The target is a CubicO group peptidase (beta-lactamase class C family) from Micromonosporaceae, and the binder is a nanobody; residues are numbered sequentially along each chain.

Target sequence: MSEDIRRAEYLVEAARRRFVQAGLPPAETALDPYAHGCMVHLDFAGDAEAGLTFTVTHRSDRIEVLDGADYSMSESELLEYLVMRARGTPPDQAFTARLLRA
Starting nanobody, the first template: QVQLQESGGGSVQPGGSLTLSCAASGYTSDRRYNGWFRQAPGKENEGVAAISQDGSSITYADSVKGRFTISRDNAKDTVYLRMNSLKPEDTAIYYCASIDNDVRRNTVTYYWGQGTQVTVSS

Predicted structure:
Amino acid sequence: MSEDIRRAEYLVEAARRRFVQAGLPPAETALDPYAHGCMVHLDFAGDAEAGLTFTVTHRSDRIEVLDGADYSMSESELLEYLVMRARGTPPDQAFTARLLRA
Amino acid sequence: QVQLQESGGGSVQPGGSLTLSCAASGYTSDRRYNGWFRQAPGKENEGVAAISQDGSSITYADSVKGRFTISRDNAKDTVYLRMNSLKPEDTAIYYCASIDNDVRRNTVTYYWGQGTQVTVSS
Repeated sequence: MSEDIRRAEYLVEAARRRFVQAGLPPAETALDPYAHGCMVHLDFAGDAEAGLTFTVTHRSDRIEVLDGADYSMSESELLEYLVMRARGTPPDQAFTARLLRA
Repeated sequence: QVQLQESGGGSVQPGGSLTLSCAASGYTSDRRYNGWFRQAPGKENEGVAAISQDGSSITYADSVKGRFTISRDNAKDTVYLRMNSLKPEDTAIYYCASIDNDVRRNTVTYYWGQGTQVTVSS
């Protein structure tokens, strides 16, 4: 199992724990590894159209997020972003809220 | 390269109003956000407000909600912070920020202005 897959699995488990702590239903996830990283497809419970992709590579600490538009996030920013999104915050507003925590 | 210049700071009495402006140039990304941050003496930098490129996404710190309004005029490349009902605790150096979400490099980069002083005292 490559370093990228292990890192993706870690983030999925971290997100699951954050959802439990927040009282949120679990998201459905699927890992899609490729030569230079691992994509994670994540669907929020209760909305078949509410999903996103995030990508992990060993070349960067940052996570690329595709959620209608592209975003760059740290791991901790991603976890807070996912919780906000699961609560119904639109993507751009969830990302904008993270920017004040600079 | 991004360049930012704040203006509009000054001294006011409690309950007063000021509008800060931030003129910006040299953007390198089509996924841009702008923000206002402040630093009071002996305190860490605090995020005040942020706005997306098209103005559709806006966030405020809880301490300023209902009193401050962020806006932008993209024809002038200028971001504004209208501050009403000012309190002594709003005293700080206010910094404009440009925040580039550079998807090609997978980075978020903050560019800072030099700051403008706001003083609220009787």

All structures and binding outcomes described here are computational estimates derived from predicted interfaces, and none has been measured.

In the Tyr33→Asn/Tyr110→Phe mutant, the predicted interaction with the target is weakened. Tyr33, in CDR1, hydrogen-bonds to the target's Asp92 and packs against Asp92, Phe95 and Leu99. Tyr110, in CDR3, hydrogen-bonds to the backbone of Leu99 and packs on Ala102. The mutant is not placed with confidence, so its new contacts cannot be read. Asparagine has no aromatic ring to cover Phe95 and Leu99, and phenylalanine lacks the hydroxyl for a hydrogen bond, so either loss may contribute. The template stays as it was.

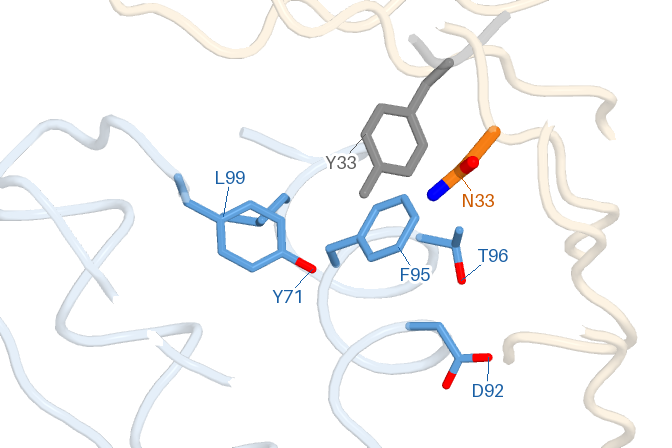
Tyr33→Asn with target residues Tyr71, Asp92, Phe95, Thr96 and Leu99; the old side chain is gray, the new one orange and the target blue. In every panel, a dashed line is a polar contact in that particular model; the discussion ignores those that don't recur across predictions.

If Arg31→Ser/Asn106→Leu is applied to the template, binding is predicted to go down. Arg31 (CDR1) forms a salt bridge with the target's Asp92. Asn106 (CDR3) uses its side chain to hydrogen-bond to Ser72 and to the backbone of Arg62, packs on Arg62 and Glu64, and adds a hydrogen bond from its own backbone to Ser72. No reliable pose emerges for the mutant. Serine carries no charge to pair with Asp92, and leucine cannot form side-chain hydrogen bonds, which probably hurts at this polar edge of the target, although the two effects are not separated. The mutations are not retained.

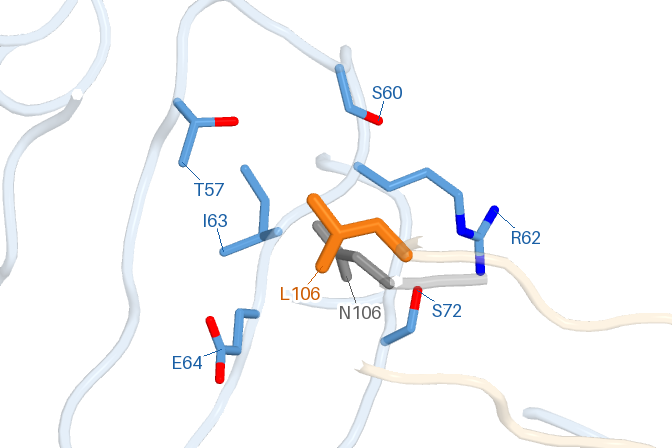
Asn106→Leu with target residues Thr57, Ser60, Arg62, Ile63, Glu64 and Ser72.

If the binder takes on Ser57→Asn/Ile58→Phe/Val108→Ile, its engagement with the target will likely be impaired. In CDR2, Ser57 hydrogen-bonds to and packs on the target's Asp92, while its neighbour Ile58 only grazes Gln93. In CDR3, Val108 packs on Ser72. The mutant's pose is too uncertain to show what replaces these contacts. All three new side chains are larger, but the contacts do not reveal whether size is the problem, or which mutation is responsible. The template is again unchanged.

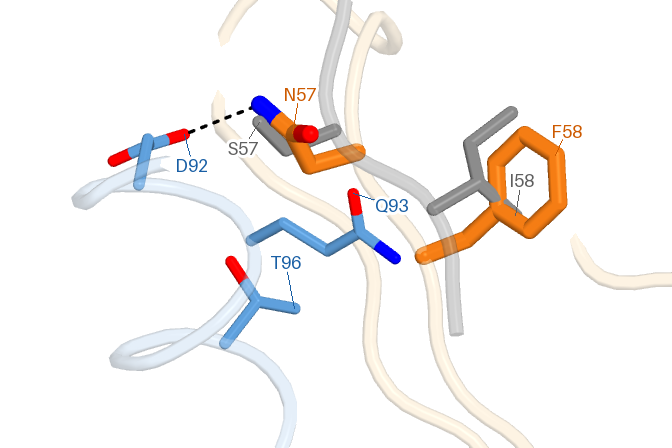
Ser57→Asn and Ile58→Phe with target residues Asp92, Gln93 and Thr96.

Entry — Ile51→Ser/Thr107→Leu, binder against the target: no predicted change from the running best. Residue 51, in CDR2, makes only slight contact with the target's Thr96, as isoleucine or as serine. Thr107, in CDR3, hydrogen-bonds to Ser72 through its backbone; in the mutant, Leu107 merely grazes Arg62 and Ser72. Since the threonine side chain makes none of the listed contacts, its replacement plausibly costs little. With nothing gained, the template is kept.

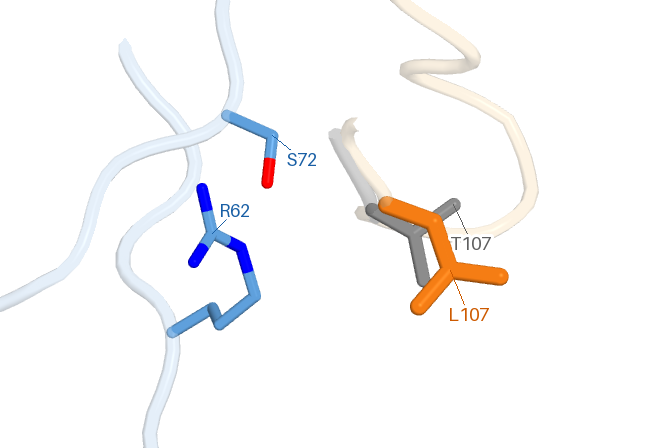
Thr107→Leu with target residues Arg62 and Ser72.

Under the Asn101→Arg/Thr107→Ser mutations, interaction with the target is predicted to be disfavoured. The side chain of Asn101, in CDR3, hydrogen-bonds to the backbones of the target's Asp70 and Ser72 and packs on Phe95. Thr107 contributes its backbone hydrogen bond to Ser72. Neither residue has a trustworthy placement in the mutant. Arginine is much longer than asparagine and positively charged, so it may not fit where Asn101 sits. Residue 107 has already accepted a larger change in the previous mutant, which makes position 101 the likelier source of the loss, though not a proven one. Neither mutation is carried forward.

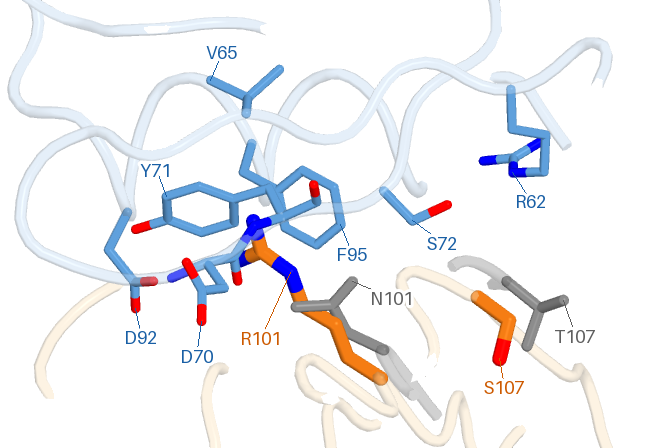
Asn101→Arg and Thr107→Ser, laid onto the earlier design's pose, with target residues Arg62, Val65, Asp70, Tyr71, Ser72, Asp92 and Phe95.

In the Tyr33→Ile/Val103→His mutant, the predicted interaction with the target is weakened. Tyr33 again gives up its hydrogen bond to Asp92 and its packing on Asp92, Phe95 and Leu99, while Val103, in CDR3, leaves its packing on the target's Asp70. The modelled complex is not dependable enough to list new contacts. Isoleucine is hydrophobic but has neither ring nor hydroxyl, so it can only partly stand in for tyrosine; what histidine contributes remains unclear. The template does not change.

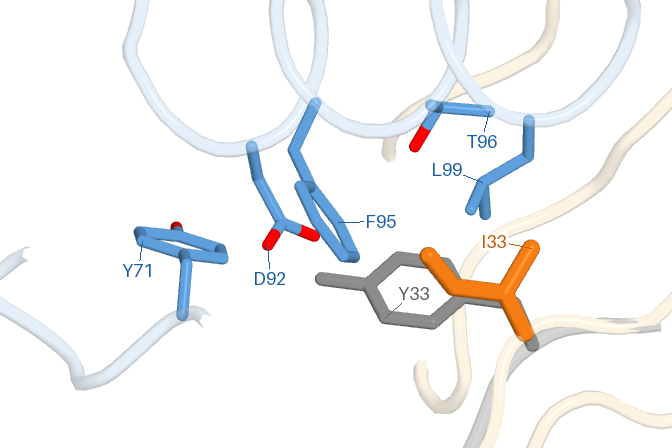
Tyr33→Ile, laid onto the earlier design's pose, with target residues Tyr71, Asp92, Phe95, Thr96 and Leu99.

If Gln53→Tyr/Asn101→Asp/Asn106→Gly is applied to the template, binding is predicted to go up. The binder shifts on the target. Residue 53, in CDR2, has no steady contact before or after. Asp101 exchanges the hydrogen bonds of Asn101 for a salt bridge with the target's Arg98 and packing on Leu99, whereas Gly106 keeps only a slight touch on Arg62. Elsewhere, Val108 now packs on Leu99 and the framework residue Trp112 on Ala102, while Tyr33 loses its hydrogen bond to Asp92 and its packing on Asp92 and Phe95. The pairing of opposite charges at Arg98 is a likely contributor, but the three mutations are not separated. All three enter the new template.

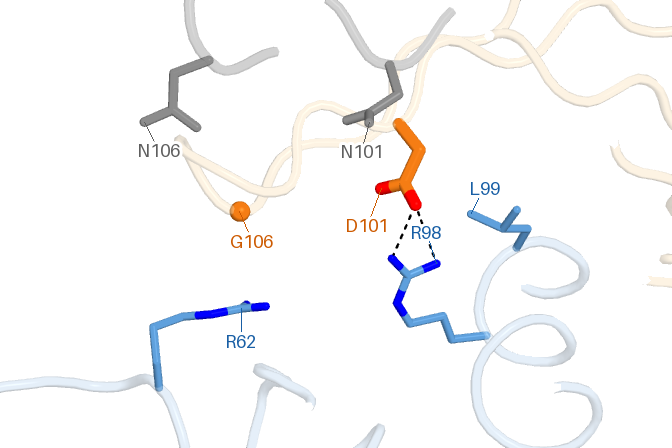
Asn106→Gly and Asn101→Asp, with the old binder laid onto the new pose, and target residues Arg62, Arg98 and Leu99.

If the binder takes on Ile58→Ser/Thr59→Pro, its engagement with the target will likely be preserved. Both residues are in CDR2. Residue 58 touches Gln93 only lightly in either form. Thr59 packs on the target's Thr96, Ala97 and Leu100, and Pro59 keeps these contacts while adding Gln93. Nearby, the hydrogen bond from Ser57 to the side chain of Asp92 gives way to one with that residue's backbone and another with Thr96. Proline can still offer a nonpolar surface, which may be why the exchange is neutral. The template keeps Ile58 and Thr59.

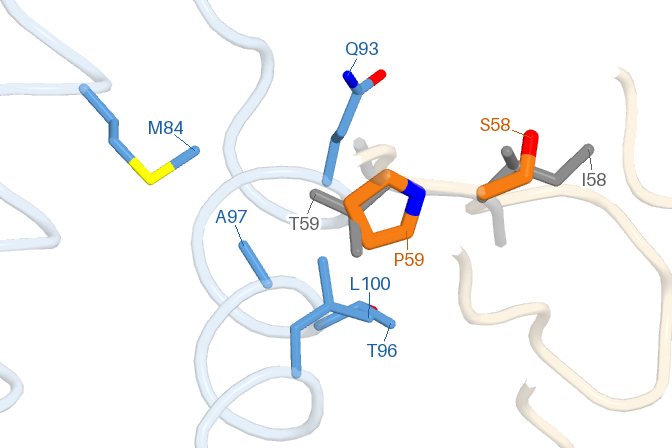
Thr59→Pro and Ile58→Ser with target residues Met84, Gln93, Thr96, Ala97 and Leu100.

Entry — Arg31→Asp/Ser56→His, binder against the target: a predicted improvement on the running best. In the shifted pose, residue 31 of CDR1 has no steady contact with the target, either as arginine or as aspartate. Residue 56, in CDR2, comes only marginally near Asp92 in both forms. The contacts therefore do not explain the gain, and it cannot be assigned to one mutation. Asp31 and His56 join the template.

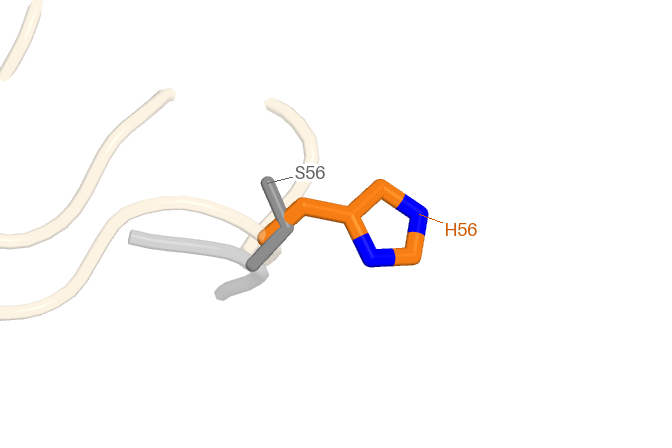
Ser56→His, with no target residue close enough to be drawn.

Under the Asn34→Thr/Ser57→Ile mutations, interaction with the target is predicted to be unaffected. Residue 34, in CDR1, makes no steady contact in either form. Ser57 hydrogen-bonds to the target's Asp92; Ile57 instead packs on Asp92 and Thr96. The larger nonpolar side chain plausibly offsets the lost hydrogen bond. The template retains Asn34 and Ser57.

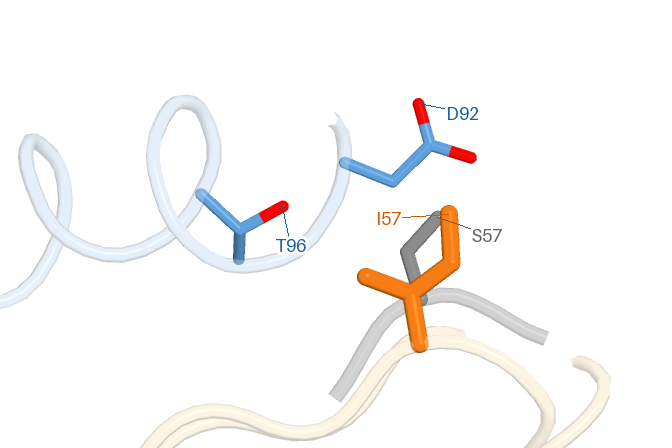
Ser57→Ile, in the mutant that also carries Asn34→Thr, with target residues Asp92 and Thr96.

In the Ser57→Ile/Val108→Ile mutant, the predicted interaction with the target is preserved. Ile57 makes the same trade, giving up the hydrogen bond to Asp92 for packing on Asp92 and Thr96. Residue 108 packs on the target's Leu99 as valine or isoleucine, which is reasonable for two nonpolar side chains of similar character. Neither mutation is adopted.

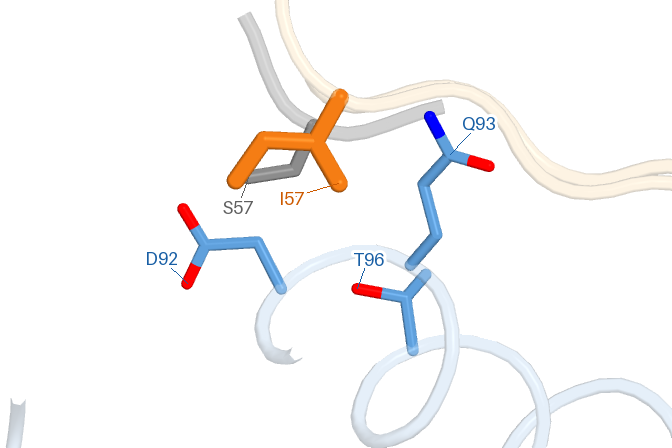
Ser57→Ile, in the mutant that also carries Val108→Ile, with target residues Asp92, Gln93 and Thr96.

If Asp31→Arg/Asp101→Asn/Gly106→Asn is applied to the template, binding is predicted to go down by a large margin. These mutations restore the starting residues at three positions. Residue 31 has no steady contact to lose and Gly106 only a light one with Arg62, but Asp101 holds the salt bridge with the target's Arg98 and packs on Leu99. The mutant has no confident placement. Neutral asparagine cannot form that salt bridge, a probable part of the loss, although the other two reversions may also matter. The template keeps Asp31, Asp101 and Gly106.

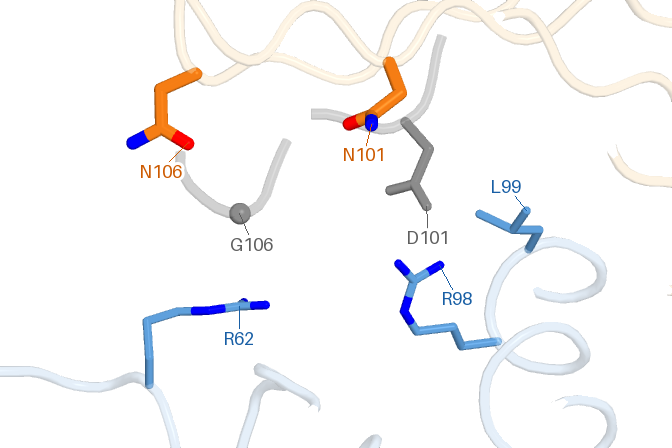
Asp101→Asn and Gly106→Asn, laid onto the earlier design's pose, with target residues Arg62, Arg98 and Leu99.

If the binder takes on Ile58→Thr/Tyr110→Asp, its engagement with the target will likely be severely impaired. Ile58 only brushes Gln93, and the similar change to serine was neutral. Tyr110 hydrogen-bonds to the backbone of the target's Leu99 and packs on Ala102. The mutant's geometry is unreliable, but replacing an aromatic ring with a small, charged side chain is the likelier cause. Both mutations are dropped.

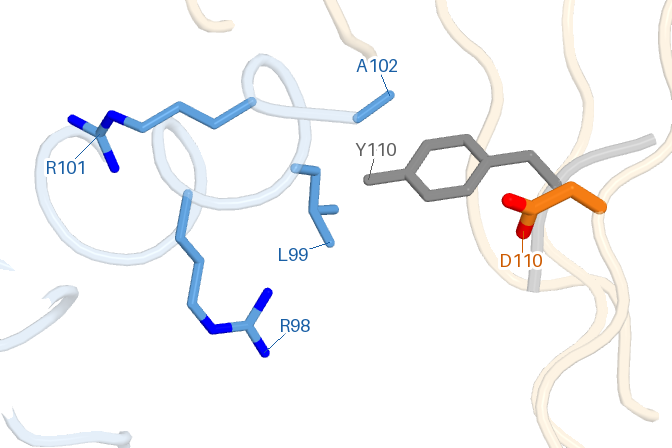
Tyr110→Asp, laid onto the earlier design's pose, with target residues Arg98, Leu99, Arg101 and Ala102.

Entry — Thr28→Ile/Asn34→Thr, binder against the target: a predicted improvement on the running best. Both residues lie in CDR1, and neither has steady contact with the target before or after mutation. The contacts thus give no reason for the gain. Asn34→Thr was neutral alongside Ser57→Ile, which draws attention to Ile28, but the pair may act together. Both mutations pass into the template.

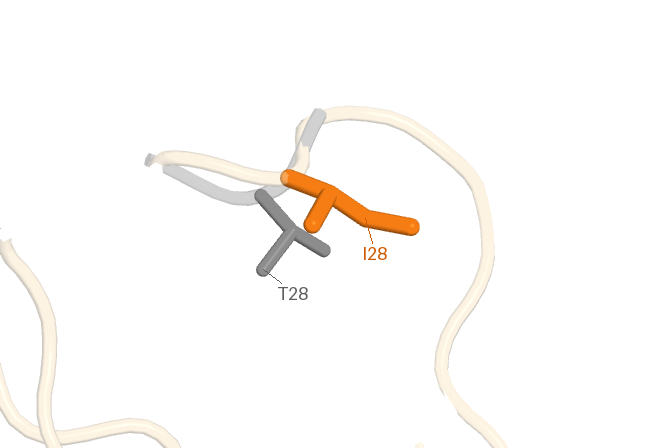
Thr28→Ile, with no target residue close enough to be drawn.

Under the Ser57→Thr/Gly106→Thr/Tyr110→Ser mutations, interaction with the target is predicted to be strongly disfavoured. Ser57 holds its hydrogen bond to Asp92, Gly106 lightly touches Arg62, and Tyr110 hydrogen-bonds to the backbone of Leu99 and packs on Ala102. The model gives no settled pose for the mutant. Threonine retains a hydroxyl at position 57, whereas serine at 110 removes the whole ring, so the latter is the more probable cause; Gly106→Thr cannot be excluded. The template is untouched.

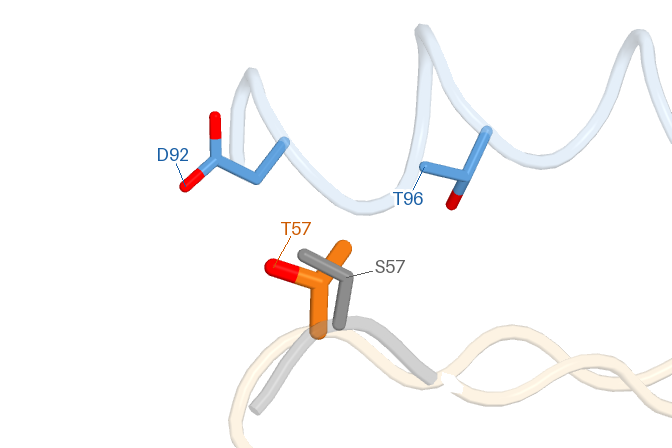
Ser57→Thr with target residues Asp92 and Thr96.

In the Val103→Thr/Tyr110→Val mutant, the predicted interaction with the target is greatly weakened. Val103 now packs on the target's Phe95, and Tyr110 has the same contacts with Leu99 and Ala102 as before. Neither replacement can be placed confidently. Valine is nonpolar but has neither ring nor hydroxyl, which may explain much of the loss, while the more polar threonine may suit Phe95 less well. Neither mutation is kept.

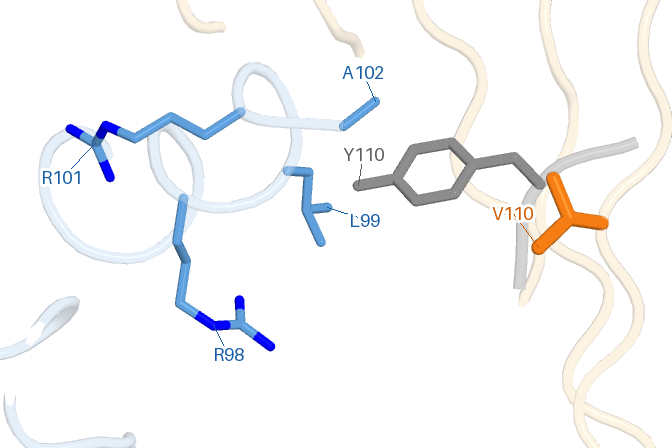
Tyr110→Val, laid onto the earlier design's pose, with target residues Arg98, Leu99, Arg101 and Ala102.

The best design is therefore the template carrying Thr28→Ile, Asp31, Thr34, Tyr53, His56, Asp101 and Gly106. It is predicted to bind far better than the starting nanobody, with moderate confidence in its interface.

Final nanobody: QVQLQESGGGSVQPGGSLTLSCAASGYISDDRYTGWFRQAPGKENEGVAAISYDGHSITYADSVKGRFTISRDNAKDTVYLRMNSLKPEDTAIYYCASIDDDVRRGTVTYYWGQGTQVTVSS

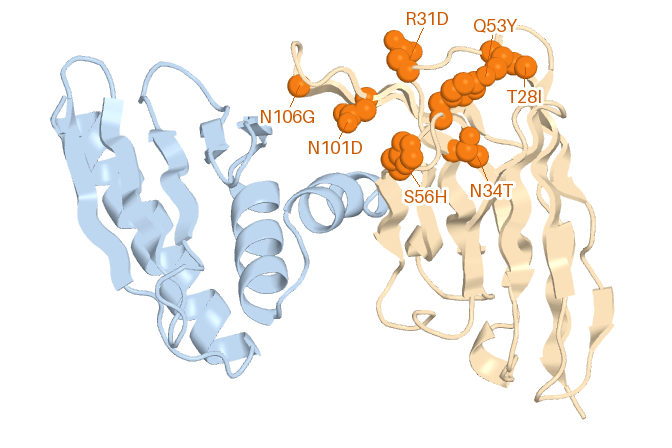
The whole final complex, with the target pale blue, the binder pale orange and the side chains that differ from the start shown as orange spheres.

The predictions favour a binder that covers the nonpolar surface formed by the target's Phe95, Leu99, Leu100 and Ala102 while answering the charges of Asp92 and Arg98. Position 110 calls most consistently for tyrosine: phenylalanine, aspartate, serine and valine all accompany losses, though always beside other mutations. Tyrosine also appears preferable at 33, where asparagine and isoleucine fail in company, both tested before the binder shifts. At 101, an acidic side chain suits Arg98 in the final pose; arginine and asparagine fare badly in their respective mutants.

Some positions are more permissive. Residue 57 can hydrogen-bond to Asp92 as serine or pack as isoleucine, and 59 accepts threonine or proline against Thr96, Ala97 and Leu100. At 108, valine and isoleucine both pack on Leu99 in the final pose, and valine at 103 is a sensible partner for Phe95. Gly106 is best left alone, since asparagine and threonine there both accompany large losses, again without being isolated. The gains involving residues 28, 31, 34 and 56 are worth keeping but teach no contact rule. What the predictions advise against is removing the ring at 110, giving up the negative charge at 101, or restoring starting residues singly or together on the assumption that they still fit a binder that has moved.